A tryptophan on a β-strand, with an arginine on a strand nearby and a tyrosine-bearing helix alongside, marks the site we are looking at. The target is an archaeal protein containing a PadR transcription regulator N-terminal domain, and the binder is a nanobody. Every structure and binding outcome here comes from computational prediction, not from measurement.

The target sequence: MATPLKNQHEPNMIENANQVQSQIIRGLRYFIVLNILKTQPIHGYGIITIIRKNFGIYLGPSSVYPLLNDLENWKYLDSTWETQSYHPKRIYKLTSQGQNLLSYLECSFGPMLMGTGTTGTTPPTVKE

The starting nanobody: EVQLVESGGGLVQAGGSLRLSCVASGITIKYHDMAWYRQPPGNERDWVATIAGKSTAYADSVKGRFTVSRDNAKNTLYLQMNSLEPEDTATYYCWDGMEDIWGQGTLVTVSS

Backbone model:
């Protein structure tokens, strides 16, 4: 056993990395939903599907729908009913306020991801 | 196993009211997109009402007469049907849009 087996892959290394990634994604769930809606309006189940497809985690209806309700109550989203299909759906879209929030968050996160920048100075003034 | 079981159908006079229930098992319906459909005798299944989050939508033929709601503690979807008309006669089905499953249906007959 002269060859140090340190060059062997640890049995749980991939699982540990997946757990770290999952926790980060769950912590960023509002930001992720805003980004999804930046590209197109979509219904709530479509958002859940995109998260699973793009990030490999499942945020179910019990996680996503309260978040959509919060964002709509805060005026960052609007919703309308689409009734042209066999299964009518509630479609969410960003408001201009939601686009502004997303831009602010992008400016805040960019420097943090680079590891060298000054993170956002003063966030937008918010009453209440 | 996921199941939806409808109940509350029956014979009712025109102008009357019924409340249909759809009890779910194997899933928690609280945030599911859920709907009611109906199939009149000899016809295709038509959309009646949908609930998604806290919002609802209705087919034009039932607006103002029918109300969809749910009781999360009982894991049950409801359809309150008022001012029933003979053309409301149909088998009514509960649908879960996330699992894409249907109940077995409950028959509503509205006599003139």
């Amino acid at each position: 056993m002269a060859t140090p087996l340190k060059n062997q892959h640890e049995p749980n290394m991939i699982e540990n990395a997946n757990q770290v990634q999952s926790q980060i994604i769950r912590g960023l769930r509002y930001f992720i939903v805003l980004n999804i809606l930046k590209t197109q309006p979509i219904h709530g189940y479509g958002i859940i599907t995109i998260i699973r497809k793009n990030f490999g985690i499942y945020l179910g209806p019990s996680s996503v729908y309260p978040l959509l309700n919060d964002l709509e109550n805060w005026k960052y989203l609007d919703s309308t009913w689409e009734t042209q299909s066999y299964h009518p759906k509630r479609i969410y879209k960003l408001t201009s306020q939601g686009q502004n929030l997303l831009s602010y968050l992008e400016c805040s996160f960019g420097p943090m991801l680079m590891g060298t920048g000054t993170t956002g100075t003063t966030p937008p003034t918010v009453k209440e | 196993e996921v199941q939806l079981v409808e109940s509350g159908g029956g014979l009712v006079q025109a102008g009357g009211s019924l409340r249909l229930s759809c009890v779910a098992s194997g899933i928690t319906i609280k945030y599911h997109d859920m709907a009611w459909y109906r199939q009149p005798p000899g016809n295709e299944r038509d959309w009646v009402a949908t609930i998604a989050g806290k919002s609802t939508a209705y087919a034009d033929s039932v607006k103002g007469r029918f109300t969809v709601s749910r009781d999360n503690a009982k894991n049950t979807l409801y359809l309150q049907m008022n001012s029933l008309e003979p053309e409301d006669t149909a088998t009514y089905y509960c649908w879960d849009g996330m699992e894409d499953i249907w109940g077995q249906g409950t028959l509503v007959t509205v006599s003139s």

Numbering runs sequentially along each chain, without an antibody scheme. At the start, the binder's CDR1 loop meets the target's helix from Pro61 to Pro66, and CDR2 lies against the target's Trp81 and Arg90. CDR3 and the framework share the target's Tyr86–Pro88 loop. Each variant changes the best binder so far, which we call the incumbent.

## Positions 31 and 54

We begin with arginine in place of Tyr31 and serine in place of Lys54. Tyr31 rests against the target's Pro61, Ser62, Tyr65 and Pro66, while Lys54 only grazes its Asn69 and Arg90. The result is a predicted loss. The variant cannot be placed reliably, and we cannot separate the two changes.

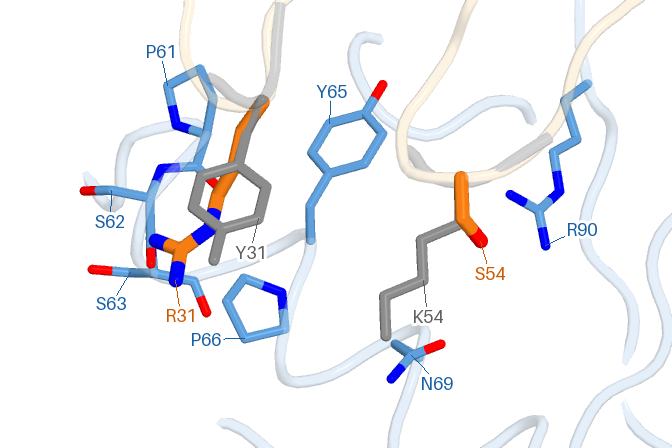
Arg31 and Ser54 laid onto the earlier pose near Pro61, Tyr65 and Arg90, with old side chains gray, new ones orange and target residues blue. Dashes in these pictures mark polar contacts in a single prediction; only those that persist from model to model count as bonds in the text.

## Aspartate at 52

Next comes aspartate in place of Ala52, which touches the target's Trp81 and Arg90 and hydrogen-bonds to that arginine through its backbone. This is predicted to destabilize the complex. No dependable pose emerges, but a carboxylate may be costly to bury beside tryptophan, even with an arginine nearby.

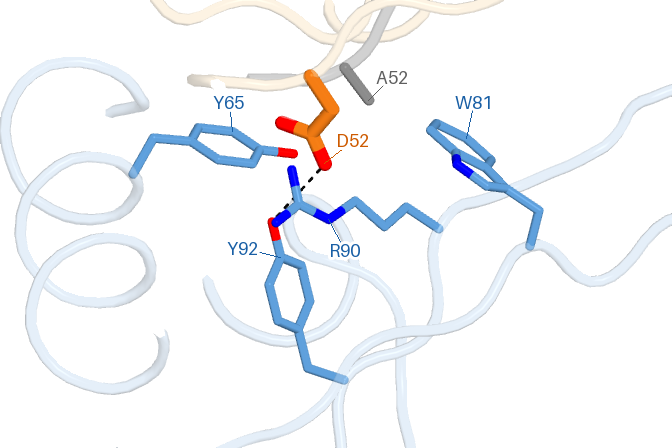
Aspartate in place of Ala52, with the target's Trp81 and Arg90.

## Positions 52 and 55

Now take isoleucine in place of Ala52 and threonine in place of Ser55. Both old residues touch the target's Trp81 and Arg90, and the serine hydrogen-bonds to Trp81. Again we get a predicted loss. The pose is uncertain; two branched side chains might crowd this corner, though neither can be blamed individually.

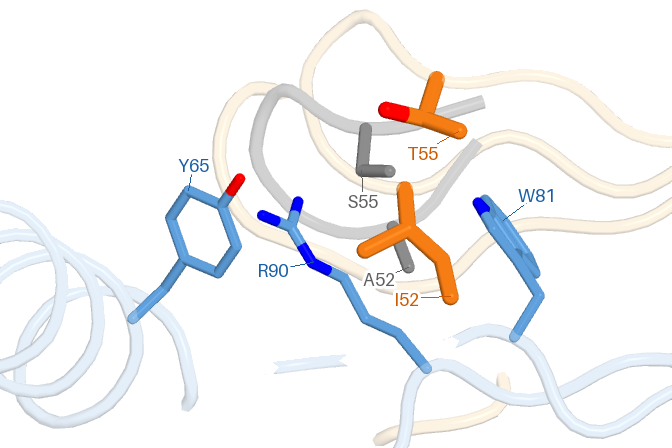
Ile52 and Thr55, with the target's Tyr65, Trp81 and Arg90.

## Positions 33 and 52

This variant has asparagine in place of Asp33, which hydrogen-bonds to the target's Tyr65, and tyrosine in place of Ala52, beside the target's Trp81 and Arg90. The pair is predicted to destabilize the complex. Without a trustworthy pose, either the added bulk or the missing charge could be responsible.

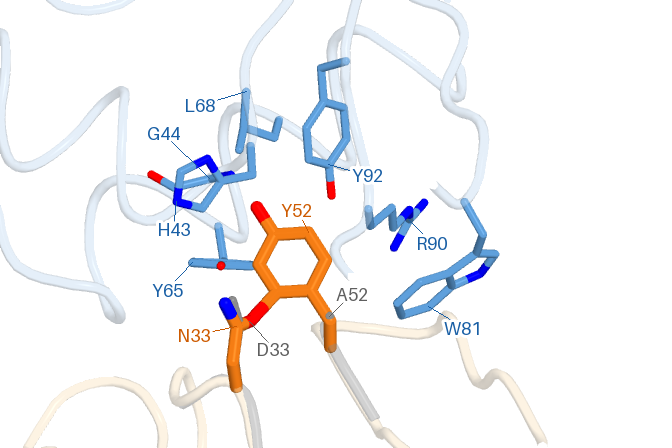
Asn33 and Tyr52 laid onto the earlier pose, near the target's Tyr65, Trp81 and Arg90.

## Glycine at 55

Consider glycine in place of Ser55, the residue that leans on the target's Trp81 and Arg90 and hydrogen-bonds to the former. We see a large predicted gain, and this becomes the incumbent. Glycine hardly reaches either residue, so contacts do not explain it. Perhaps its backbone freedom lets CDR2 settle more comfortably.

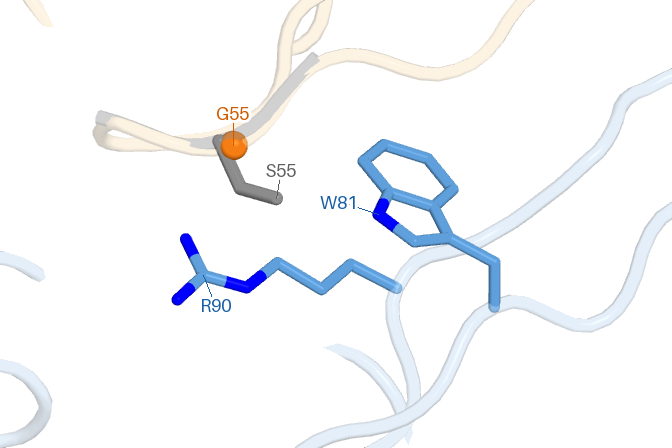
Glycine in place of Ser55, with the target's Trp81 and Arg90.

## Valine at 52

With Gly55 aboard, we try valine in place of Ala52, which touches the target's Trp81 and Arg90 and makes a backbone hydrogen bond to the latter. The predicted loss is large. No credible pose results; this version of the loop may leave no room for a branched side chain.

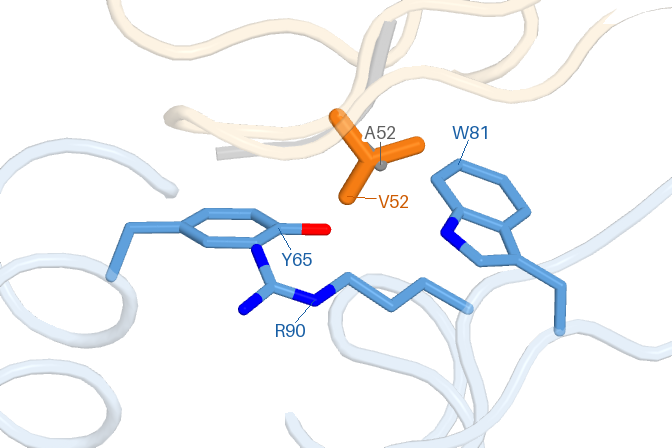
Val52 laid onto the earlier pose, near the target's Tyr65, Trp81 and Arg90.

## Positions 53 and 55

Here we have tyrosine in place of Gly53 and serine in place of Gly55. Gly53 only brushes the target's Tyr65 and Arg90, and Gly55 its Trp81 and Arg90. Together they are predicted to stabilize the complex, and both carry forward.

Tyr53 lies against the target's Tyr65 and Asn69, Ser55 recovers its original contacts, and Ala52 loses touch with Arg90. This incumbent differs from the start only by Tyr53, so that change accounts for the predicted gain over the start, probably by covering helix surface that glycine leaves bare.

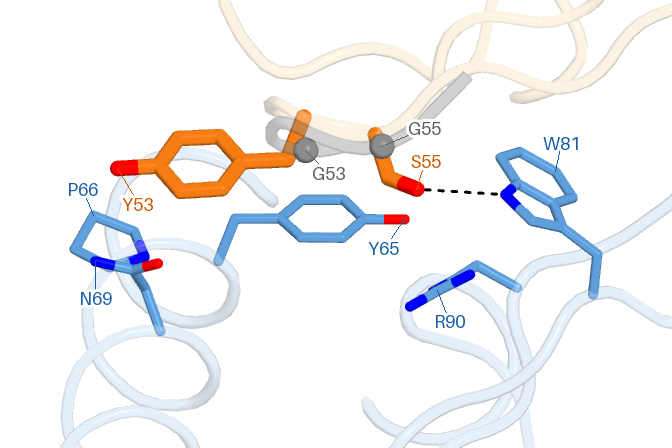
Tyr53 and Ser55, with the target's Tyr65, Asn69, Trp81 and Arg90.

## Phenylalanine at 53

What about phenylalanine in place of Tyr53, whose ring meets the target's Tyr65 and Asn69? The prediction is essentially unchanged, and tyrosine stays. Phenylalanine touches the same residues, suggesting that the hydroxyl contributes little.

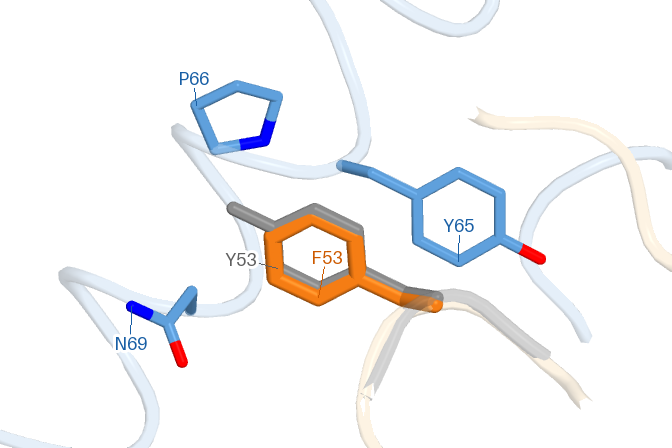
Phenylalanine in place of Tyr53, with the target's Tyr65 and Asn69.

## Positions 53 and 95

Next is proline in place of Tyr53, with tyrosine in place of Trp95 in CDR3. The old rings contact the target's Tyr65 and Asn69, and its His87, respectively. A large predicted loss follows. The pose is unreliable: proline may distort CDR2, or the smaller ring may cover His87 poorly, and we cannot tell which matters.

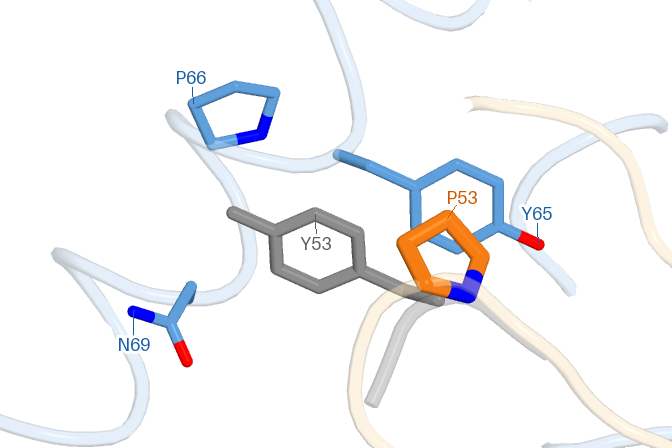
Pro53 laid onto the earlier pose, near the target's Tyr65, Pro66 and Asn69.

## Aspartate at 53

Now we put aspartate in place of Tyr53, again opposite the target's Tyr65 and Asn69. This is predicted to destabilize the complex severely. The binder finds no convincing position, plausibly because a short, charged group cannot replace a broad ring against the helix.

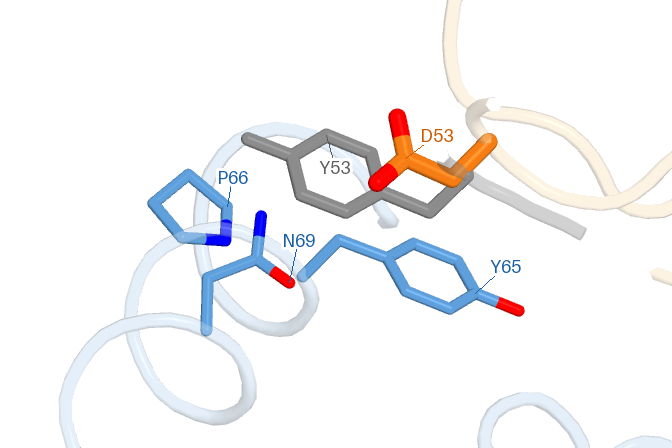
Aspartate in place of Tyr53, with the target's Tyr65, Pro66 and Asn69.

## Arginine at 31

We return to CDR1 for arginine in place of Tyr31, this time alone. The tyrosine covers the target's Pro61, Ser62, Tyr65 and Pro66. The outcome is a large predicted loss.

Yet arginine still touches Pro61, Tyr65 and Pro66, and hydrogen-bonds to the backbone of Ser62. Elsewhere, the binder's His32 gains contact with Pro61, while its Arg45 loses a backbone hydrogen bond to the target's Tyr86. These contacts hardly explain so large an effect. A long, positive side chain may be unwelcome near the helix's beginning.

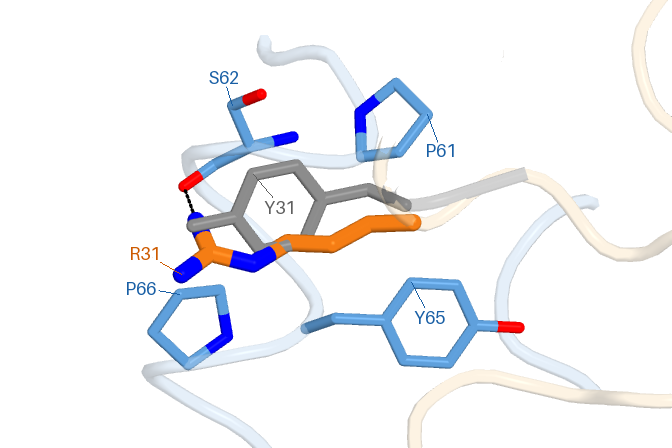
Arginine in place of Tyr31, with the target's Pro61, Ser62, Tyr65 and Pro66.

## Aspartate at 31

Take the opposite charge, aspartate in place of Tyr31, against that same stretch of the target from Pro61 to Pro66. Predicted binding holds level, so the incumbent remains. Aspartate touches only Pro61 and Ser62, hydrogen-bonding to the serine. The binder's Tyr53 now reaches Pro66, while its Met98 leaves Tyr65. The new contacts may offset those lost, and a ring seems optional here.

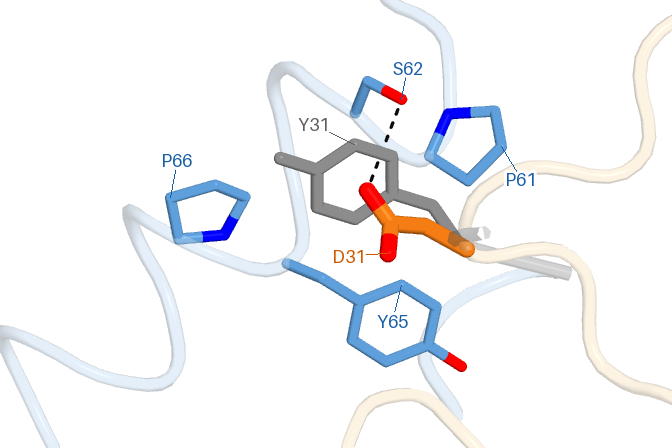
Aspartate in place of Tyr31, with the target's Pro61, Ser62, Tyr65 and Pro66.

## Position 52 beside Tyr53

Once more we try valine in place of Ala52, which in this incumbent touches only the target's Trp81. It is predicted to stabilize the complex, and Val52 carries forward.

Valine spans the target's Tyr65, Trp81 and Arg90, and the binder's Tyr53 extends to Pro66. With glycines at 53 and 55, the same change gave a large predicted loss. Presumably Tyr53 and Ser55 reposition the loop, opening a gap that a small hydrophobic branch can fill.

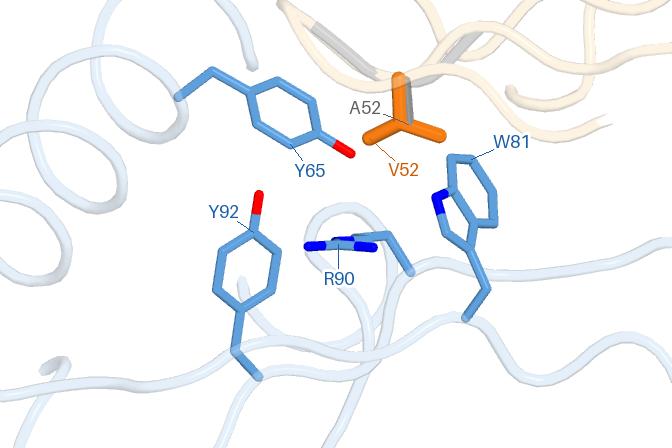
Valine in place of Ala52, with the target's Tyr65, Trp81 and Arg90.

## Tryptophan at 33

Next comes tryptophan in place of Asp33, the hydrogen-bond partner of the target's Tyr65. There is no clear predicted gain or loss, and aspartate stays. Tryptophan reaches the target's His43, Tyr45, His87 and Lys89 and hydrogen-bonds to the backbone of Pro88. But the Tyr65 bond goes, as do the binder's Arg45 bond to Tyr86 and the Val52 and Ser55 contacts with Arg90. It looks like an even trade.

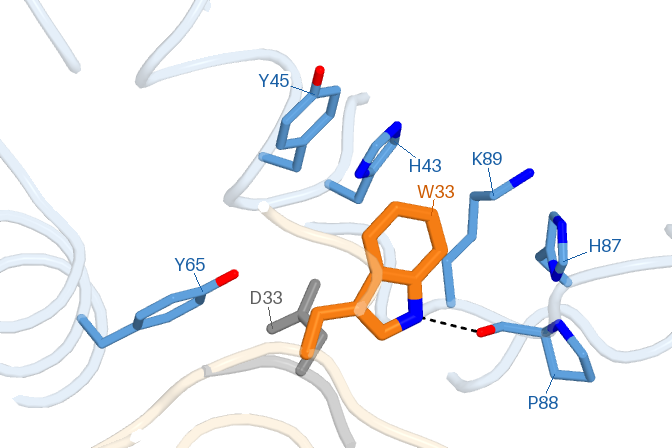
Tryptophan in place of Asp33, with the target's His43, Tyr45, Tyr65, His87 and Pro88.

## Asparagine at 31

Here is asparagine in place of Tyr31, which now contacts the target's Pro61, Ser62 and Pro66. The change is predicted to be neutral and is not kept. Asparagine touches only Pro61, while the binder's Ser55 gains a hydrogen bond to Trp81. As with aspartate, a short polar residue appears sufficient.

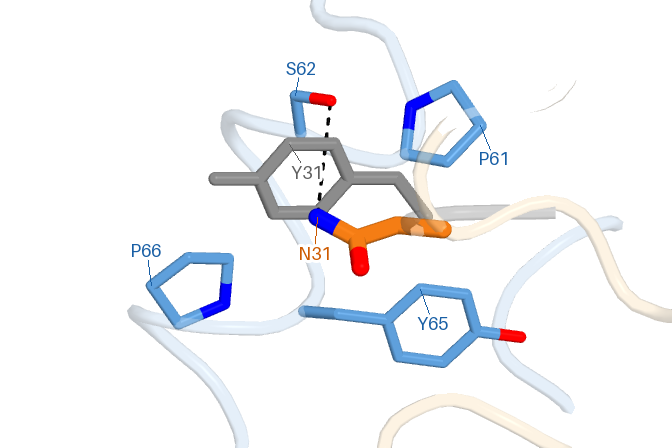
Asparagine in place of Tyr31, with the target's Pro61, Ser62 and Pro66.

## Histidine at 55

We move to histidine in place of Ser55, which rests against the target's Trp81 and Arg90. Predicted stability stays about the same, and so does the incumbent. Histidine keeps both contacts and adds hydrogen bonds to the target's Glu72 and Arg90. Such bonds may merely replace ones made with water.

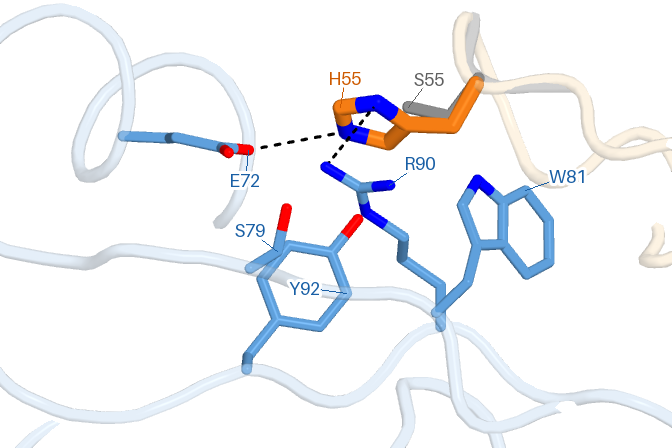
Histidine in place of Ser55, with the target's Glu72, Trp81 and Arg90.

## Aspartate at 55

Now try aspartate in place of Ser55, beside the same target residues, Trp81 and Arg90. It is a predicted tie, and serine remains. Aspartate keeps both contacts and forms a salt bridge with Arg90. The binder's His32 gains Pro61, and its Tyr53 loses Pro66. The charge pair may only repay the cost of shedding water.

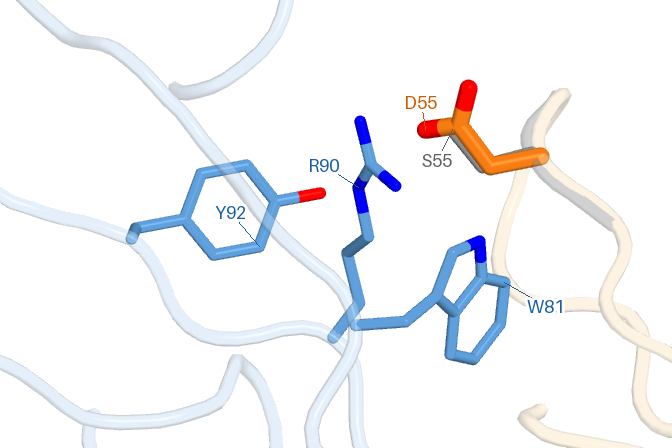
Aspartate in place of Ser55, with the target's Trp81 and Arg90.

## Lysine at 53

Consider lysine in place of Tyr53, which now covers the target's Tyr65, Pro66 and Asn69. We get a large predicted loss. There is no dependable pose to inspect, but with aspartate also faring badly, this patch seems to prefer a ring to either charge.

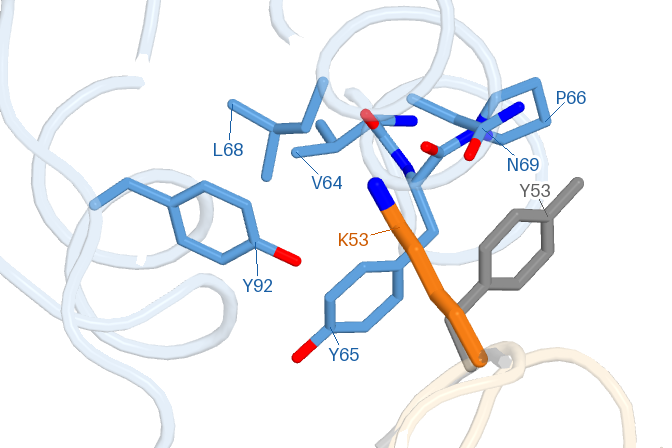
Lys53 laid onto the earlier pose, near the target's Tyr65, Pro66 and Asn69.

## Position 53 beside Val52

With Val52 present, we revisit phenylalanine in place of Tyr53, against the target's Tyr65, Pro66 and Asn69. The prediction scarcely moves, and tyrosine stays. Phenylalanine drops Pro66 but keeps the others, so again the ring seems to do the work.

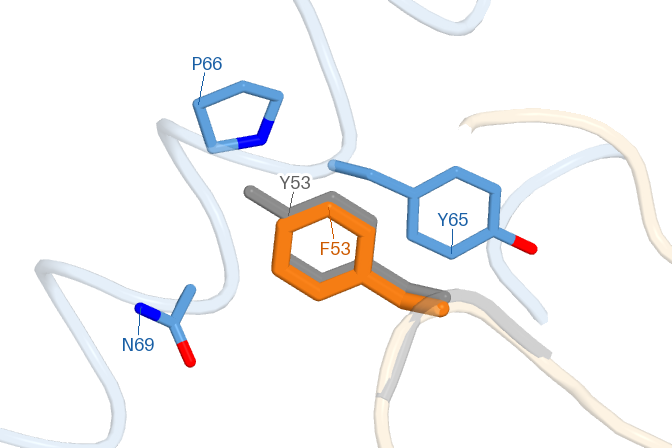
Phenylalanine in place of Tyr53, with the target's Tyr65, Pro66 and Asn69.

## What this target wants

The best design has valine in place of Ala52 and tyrosine in place of Gly53. It shows a large predicted gain over the start, with a confidently modelled interface.

Its sequence: EVQLVESGGGLVQAGGSLRLSCVASGITIKYHDMAWYRQPPGNERDWVATIVYKSTAYADSVKGRFTVSRDNAKNTLYLQMNSLEPEDTATYYCWDGMEDIWGQGTLVTVSS

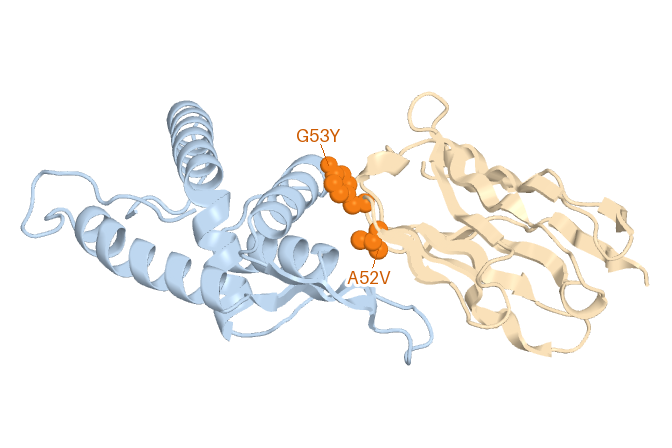
The whole final complex, with the target pale blue, the binder pale orange and side chains that differ from the start as orange spheres.

The predictions favor a CDR2 that bridges the target's helix and strands. That means an aromatic ring at binder position 53, tyrosine or phenylalanine, against the target's Tyr65 and Asn69. It also means valine at 52 among the target's Tyr65, Trp81 and Arg90, a preference seen only alongside Tyr53 and Ser55.

Other binder positions are more permissive in this setting. Position 31 accepts tyrosine, aspartate or asparagine, 33 accepts aspartate or tryptophan, and 55 accepts serine, histidine or aspartate. Extra polar bonds there bring no clear predicted gain.

The binder's Tyr37, Arg45, Trp47, Trp95 and Trp102 hold the target's loop from Thr83 to Pro88. Its Thr50, Thr56 and Ala57 meet Trp81, and its Met98 meets Tyr45, Pro61 and Tyr65. None is tested alone, so their importance is inferred from the modelled contacts.

The predictions argue against either charge at 53, arginine at 31 and, at least in the starting loop, aspartate at 52. Above all, they favor fitting the side chain at 52 to the loop around it.